A surface that mixes greasy side chains with acidic ones asks two things of a binder: it must shield the former from water and leave the latter with polar partners. The site on this DUF5615 domain-containing protein from Sulfolobaceae posed that problem, with a helix bearing aromatic and aliphatic residues around a glutamate, and a second glutamate on a nearby strand. The binder was a nanobody. Every structure and binding outcome described here is a prediction, with no measurement behind it.

Target sequence: MIPIIFDLSLKGFYKWCKKRLEYLGFEPMVTPYRYDYQIMIYAELINGIVVTTDKDFLKFKRAVVLKNDKYEKMYVRMLKEIHRILEA

Starting nanobody: EVQLVESGGGLVQAGGSLRLSCAASGFTFSNAAATWYRQAPGKEREWVAAISSGGSTAYADSVKGRFTISRDNSKNTVYLQMNSLKPEDTAVYYCNVLTLLGRYEPVDYWGQGTQVTVSS

Co-folded model of the target and the binder:
């Protein structure tokens, strides 16, 4: 199962989509780290995908950068990006 | 057991260069990430540069464009190439290696540090 690592600012969205992601066979979690460099190195260690609103993550291969929006819209965008990362 | 040994520090004139090394033993380095930290006298320790297990890098704003982190997994070694050094780069530089205990639990290890002194 692939870990999906939510940054701390997205804890509410994480709770909203946790069961949905588990149903699809993902392993959602909230990052133990606050700083971008820590999140990056941890995500690569566990072969996870980062989900964040921080545009500084656009430079990382396995990151989904979302804009704040309604959770249903964020979820659809997140799934599209996850599938793009996994197909590469 | 896990050991990290930093080397390559020293005294250098402003504008000069140094290359720090962090040699690791006691674990498989290809499954680990590394971060360089530094601590100047009277200041708190700050991060400088990080390199992930897959080779992705990140830098503190104060060193971007001047410092380069790299790794050689065959030698279990992480490097910090420091160019265009400034007196404000004077610090003890520490290597930190992050690895996993089990599936998701992060564990990190620290070296003893190497002194870098940049004179004007």
């Amino acid at each position: 199962m692939i870990p999906i690592i939510f940054d701390l600012s997205l804890k509410g969205f994480y709770k909203w989509c946790k069961k949905r992601l588990e149903y699809l066979g993902f392993e959602p979690m909230v990052t133990p780290y606050r700083y971008d460099y820590q999140i990056m190195i941890y995500a690569e260690l566990i072969n996870g995908i980062v989900v964040t609103t921080d545009k500084d993550f656009l430079k990382f291969k396995r990151a989904v950068v979302l804009k704040n929006d309604k959770y249903e819209k964020m979820y659809v965008r997140m799934l599209k990006e996850i599938h793009r990362i996994l197909e590469a | 057991e896990v050991q990290l040994v930093e080397s390559g520090g020293g005294l250098v004139q402003a504008g000069g260069s140094l290359r720090l090394s962090c040699a690791a033993s006691g674990f498989t380095f290809s499954n680990a990430a590394a971060t360089w930290y530094r601590q100047a006298p009277g200041k708190e320790r700050e991060w400088v540069a990080a390199i992930s297990s897959g080779g992705s890098t990140a830098y503190a704003d104060s060193v971007k464009g001047r410092f380069t982190i790299s790794r050689d997994n065959s030698k279990n070694t992480v490097y910090l190439q420091m160019n265009s050094l400034k007196p404000e780069d004077t610090a003890v530089y520490y290597c930190n290696v992050l690895t996993l205990l089990g599936r998701y639990e992060p564990v990190d290890y620290w070296g003893q540090g190497t002194q870098v002194t940049v004179s004007s």

Residues are numbered sequentially along each chain, not by an antibody scheme. At the outset, the nanobody's Thr35, Tyr37, Trp47 and Ala50 surrounded the target's own Tyr37. Its CDR2 loop hydrogen-bonded to target Glu44, while CDR3 covered the hydrophobic end of the helix and reached target Glu27. All mutations were in the nanobody, each made on the best design so far.

The first candidate, S52T+A58S, altered CDR2, where Ser52 touched target Ile41 and hydrogen-bonded to Glu44, and Ala58 grazed target Tyr37. In this variant, the predicted bond with the target was about as strong as in the starting design. Thr52 kept the hydroxyl and its contacts, and Ser58 reached no further than alanine.

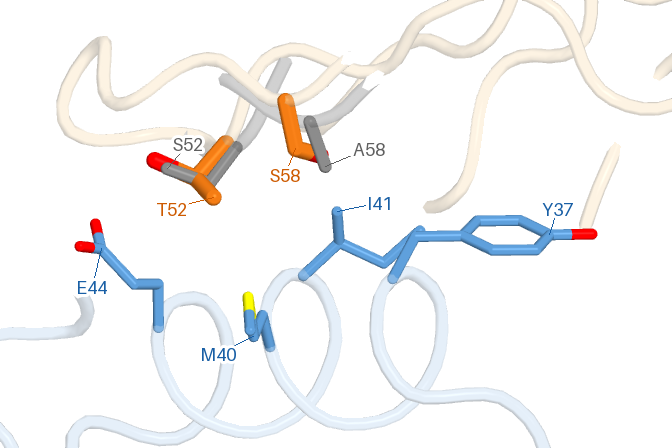
S52T+A58S near target Tyr37, Met40, Ile41 and Glu44, with old side chains gray, new ones orange and target residues blue. The close-ups each come from a single predicted structure, whose polar contacts are dashed; a bond that most other predictions lack is treated as absent in the text.

S52T+Y104V paired the same threonine with a change to CDR3's Tyr104, which lay against target Pro3, Glu27, Met29 and Ile46 and hydrogen-bonded to Glu27 and, through its backbone, to Tyr42. The modelled hold on the target loosened. Thr52 added target Met40, but Val104 had no lasting contact, and the salt bridge from binder Arg103 to target Glu27 vanished, as did binder Pro106's contact with target Tyr33. Since threonine had been tolerated, valine was the likelier cause.

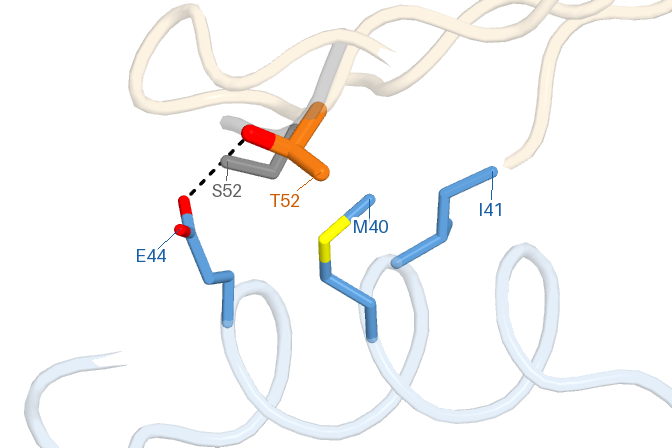
S52T beside target Met40, Ile41 and Glu44.

S53M+L100F replaced CDR2's Ser53, at the fringe of target Glu44 and Leu45, and CDR3's Leu100, which rested on target Leu45 and Ile46. The predicted outcome was a greatly destabilized complex. No reliable binding geometry emerged, so crowding by either larger side chain was only a conjecture.

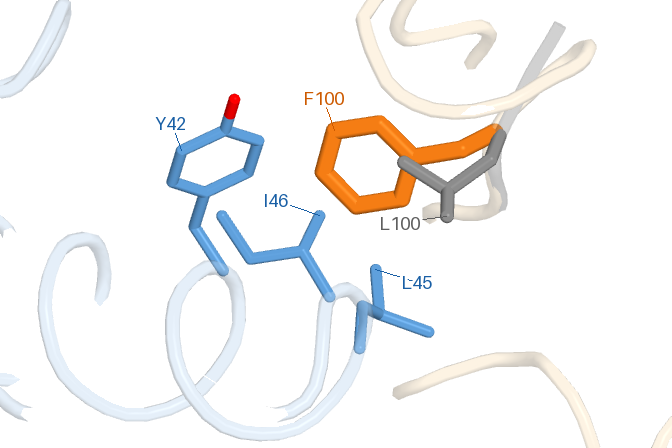
L100F, laid onto the earlier design's pose, with target Tyr42, Leu45 and Ile46.

L100E changed only that leucine on target Leu45 and Ile46. Binding dropped steeply, per the model, and the nanobody could not be placed with confidence. A carboxylate is costly to strip of water, and these aliphatic neighbors probably offered nothing in return.

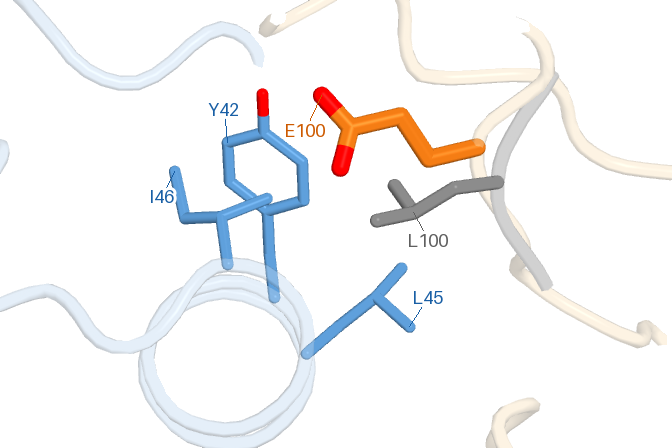
L100E with target Tyr42, Leu45 and Ile46.

G54N+Y104I replaced CDR2's Gly54, whose backbone hydrogen-bonded to target Glu44, and again removed the tyrosine spanning target Pro3 to Ile46. The target was expected to be bound far worse than by the starting design. With no trustworthy pose, blame could not be assigned, although isoleucine shares valine's branching at the β-carbon.

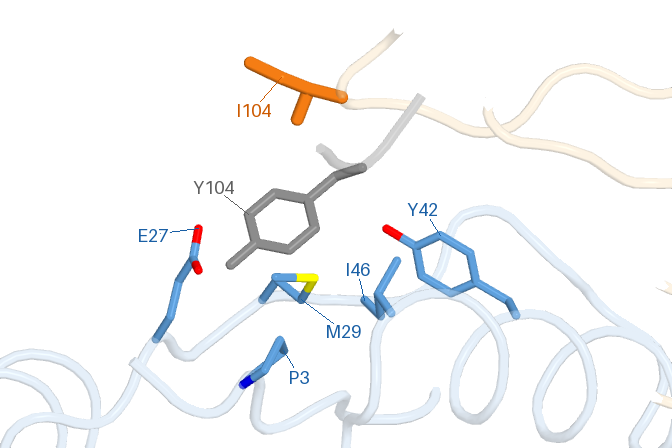
Y104I with target Pro3, Glu27, Met29, Tyr42 and Ile46.

A58I+R103Y enlarged the alanine beside target Tyr37 and removed the arginine paired with target Glu27. The computed bond was about as strong as before. Ile58 met target Tyr37, Met40 and Phe60, whereas Tyr103 only brushed Ile46. New packing may have offset the lost salt bridge, or neither may have mattered much.

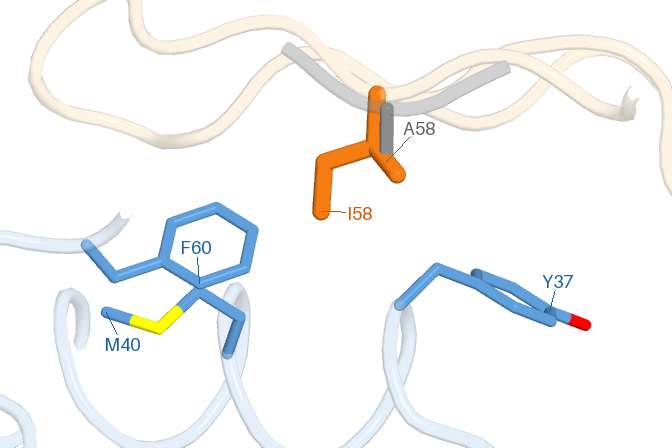
A58I with target Tyr37, Met40 and Phe60.

S53M+L98F combined methionine at the edge of target Glu44 and Leu45 with a change to CDR3's Leu98, which sat on target Ile41 and Leu45. The predicted hold loosened drastically, and no dependable pose was found. A rigid ring might not have fitted there, but Met53 was common to both phenylalanine candidates and could have explained either result.

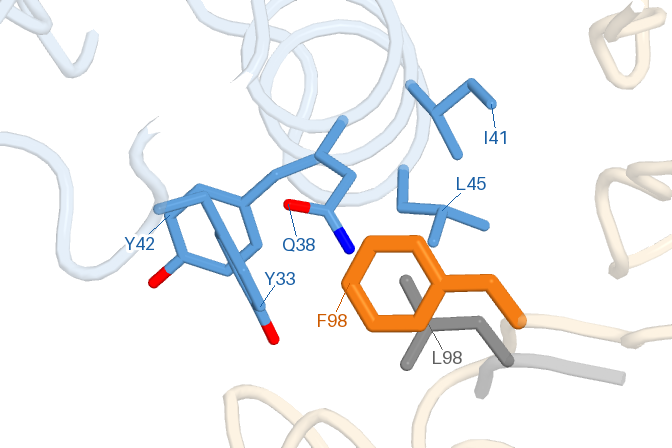
L98F with target Tyr33, Gln38, Ile41, Tyr42 and Leu45.

G54R+A58E put charges in place of the glycine bonded to target Glu44 and the alanine near target Tyr37. This left the modelled complex essentially as stable as before. Arg54 lay along target Glu44 and hydrogen-bonded to Asn47, while Glu58 touched target Tyr37 and Phe60 and formed a salt bridge with Lys59. The cost of desolvating these groups may have cancelled their new interactions.

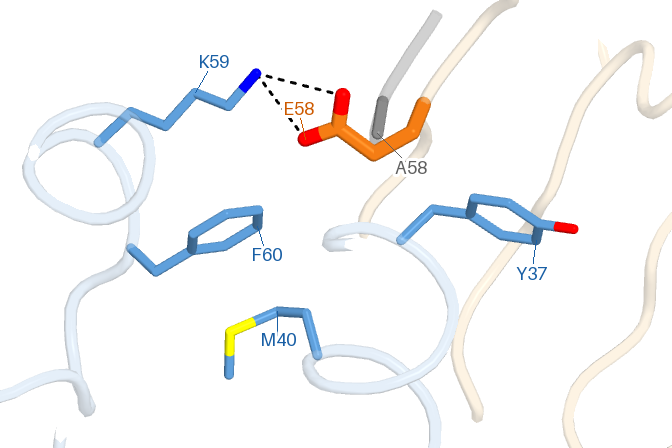
A58E with target Tyr37, Met40, Lys59 and Phe60.

T35V+P106W changed CDR1's Thr35, against target Tyr37, and CDR3's Pro106, against target Tyr33 and Tyr42. Predicted binding fell. Both replacements kept those partners, and CDR2 gained contact with target Met40 and Phe60, but binder Leu98 left target Ile41 and Leu45, and binder Leu100 left Ile46. The bulky indole may have tilted the nanobody away from this patch.

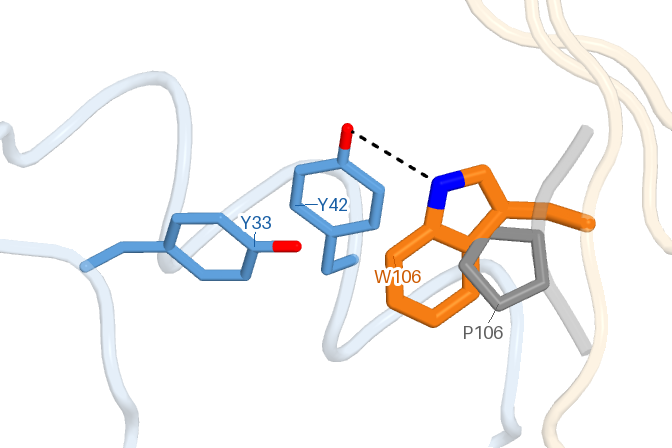
P106W with target Tyr33 and Tyr42, the old binder laid onto the new pose.

R103F+P106I replaced the arginine paired with target Glu27 and the proline against the two tyrosines. The target was predicted to be bound worse than by the starting design. Phe103 merely skimmed target Ile46, and Ile106 touched Tyr42 and Leu45 but not Tyr33. Binder Ser52 and Leu98 both lost target Ile41, and Leu98 also lost Leu45, suggesting that the proline had helped to position the interface.

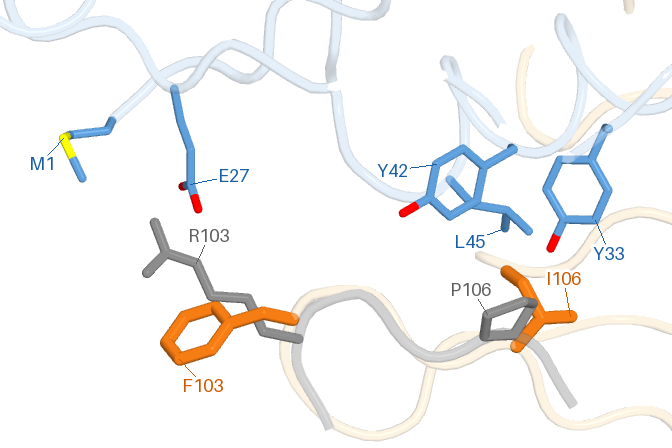
R103F+P106I with target Met1, Glu27, Tyr33, Tyr42 and Leu45.

A58F changed only the alanine that grazed target Tyr37. The predicted bond was stronger than in the starting design, and this became the best design so far. Phe58 lay against target Tyr37, Met40 and Ile41. Its broad ring probably covered this nonpolar surface more effectively than serine, isoleucine or glutamate had, although those were tested with other mutations.

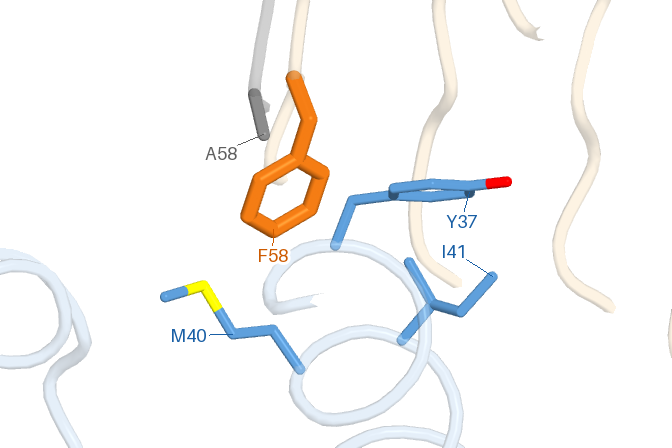
A58F with target Tyr37, Met40 and Ile41.

S53N+R103W, built on the Phe58 design, replaced the serine bordering target Glu44 and Leu45 and an arginine that now only brushed target Glu27 and Ile46. The computed hold was about unchanged, and neither mutation was kept. Asn53 settled against target Glu44 and Leu45, Trp103 hardly reached Ile46, and binder Tyr104 lost its hydrogen bond to target Glu27. Small gains and losses may have balanced.

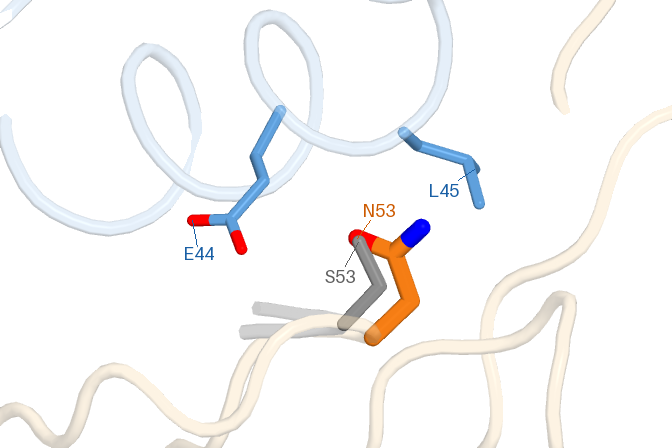
S53N with target Glu44 and Leu45.

G54R+L101R replaced the glycine bonded to target Glu44 and CDR3's Leu101, which had no persistent partner. The pair was predicted to stabilize the complex and was carried forward. Arg54 again lay along target Glu44 and hydrogen-bonded to Asn47, though close to the like charge of target Arg62. Arg101 made no lasting contact, and binder Ala33 and Leu98 lost target Ile41. The contacts did not clearly explain the gain, particularly as Arg54 had appeared in a neutral candidate.

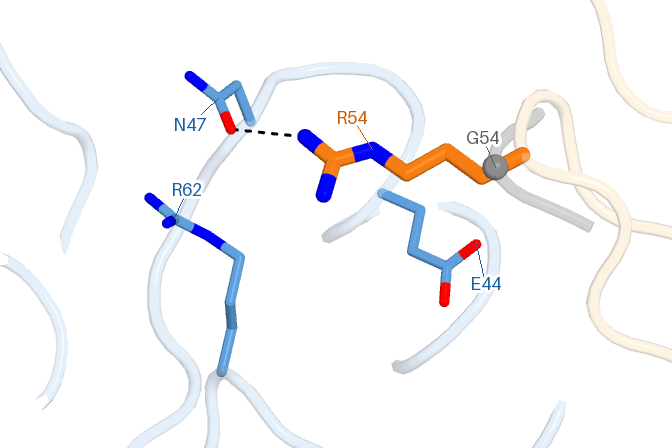
G54R with target Glu44, Asn47 and Arg62.

S53N+Y104L changed the serine beside target Glu44 and Leu45 and the tyrosine that touched target Pro3, Glu27, Met29, Tyr42 and Ile46. Binding rose, per the model, and both mutations joined the best design so far. Asn53 rested on target Leu45. Leu104 gave up target Glu27 and Met29 but retained Pro3, Ile46 and the backbone hydrogen bond to Tyr42. Like tyrosine, and unlike valine or isoleucine, leucine is unbranched at the β-carbon, which may have preserved the loop's shape. Neither mutation could be credited alone.

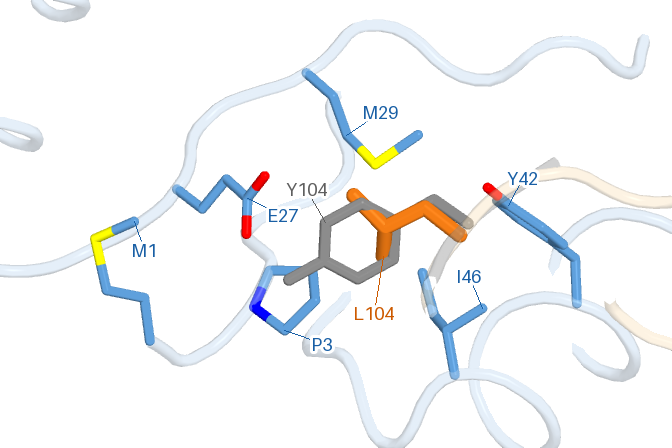
Y104L with target Met1, Pro3, Glu27, Met29, Tyr42 and Ile46.

N53V+P106S replaced the new asparagine on target Leu45 and the proline on target Tyr33 and Tyr42. The target was expected to be bound worse than by the best design so far. Val53 touched target Glu44 and Leu45, while Ser106 hydrogen-bonded to target Tyr33 and still met Tyr42. The contacts showed no obvious loss, but serine lacks the ring with which proline stiffens a loop.

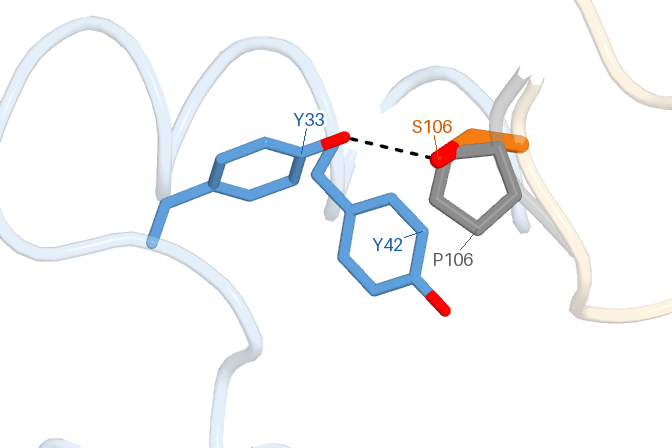
P106S with target Tyr33 and Tyr42.

P106W changed that proline, against the same two tyrosines, on its own. The predicted bond was far weaker than in the best design so far. Trp106 kept target Tyr42 but not Tyr33, and binder Leu104 lost target Pro3, although binder Phe58 gained target Phe60. Since both larger and smaller replacements had accompanied declines, proline's compact, constrained shape was probably what suited this position.

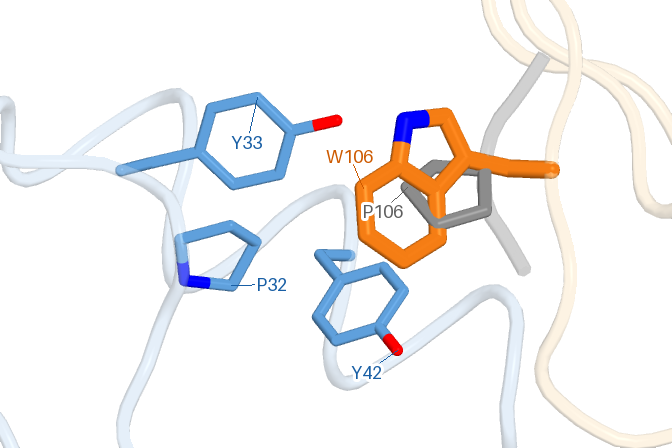
P106W with target Pro32, Tyr33 and Tyr42.

The best design overall carried S53N+G54R+A58F+L101R+Y104L. It was predicted to bind far better than the starting nanobody, with a confidently modelled interface that included the salt bridge from binder Arg103 to target Glu27.

Final nanobody: EVQLVESGGGLVQAGGSLRLSCAASGFTFSNAAATWYRQAPGKEREWVAAISNRGSTFYADSVKGRFTISRDNSKNTVYLQMNSLKPEDTAVYYCNVLTLRGRLEPVDYWGQGTQVTVSS

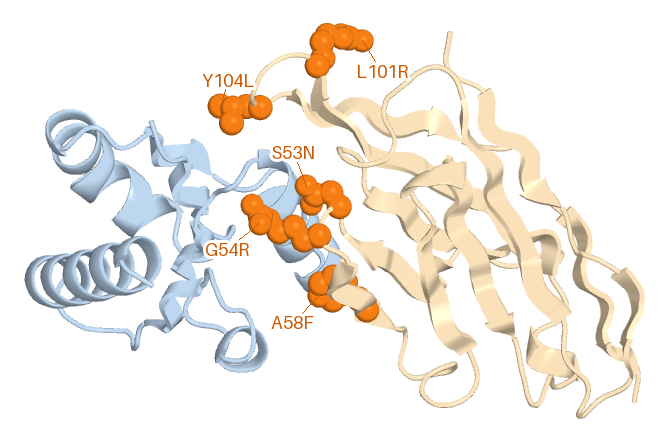
The whole final complex, with the target pale blue, the binder pale orange and side chains that differ from the start as orange spheres.

The predictions favored a binder that covered the helix with well-fitted nonpolar side chains: phenylalanine at 58 over target Tyr37, Met40 and Ile41, alongside the framework's Tyr37 and Trp47, and leucines at 98 and 100 over target Leu45 and Ile46. Target Glu44 was served by hydroxyls at binder positions 52 and 56, with Asn53 and Arg54 nearby. In CDR3, the models favored leucine or tyrosine at 104, preserving the backbone bond to target Tyr42, and proline at 106 against target Tyr33 and Tyr42, while Arg103 appeared more dispensable. They argued most directly against glutamate at 100 and tryptophan at 106. On evidence from paired mutations only, they also disfavored other replacements of Pro106, β-branched residues at 104, and methionine at 53 combined with phenylalanine at 98 or 100.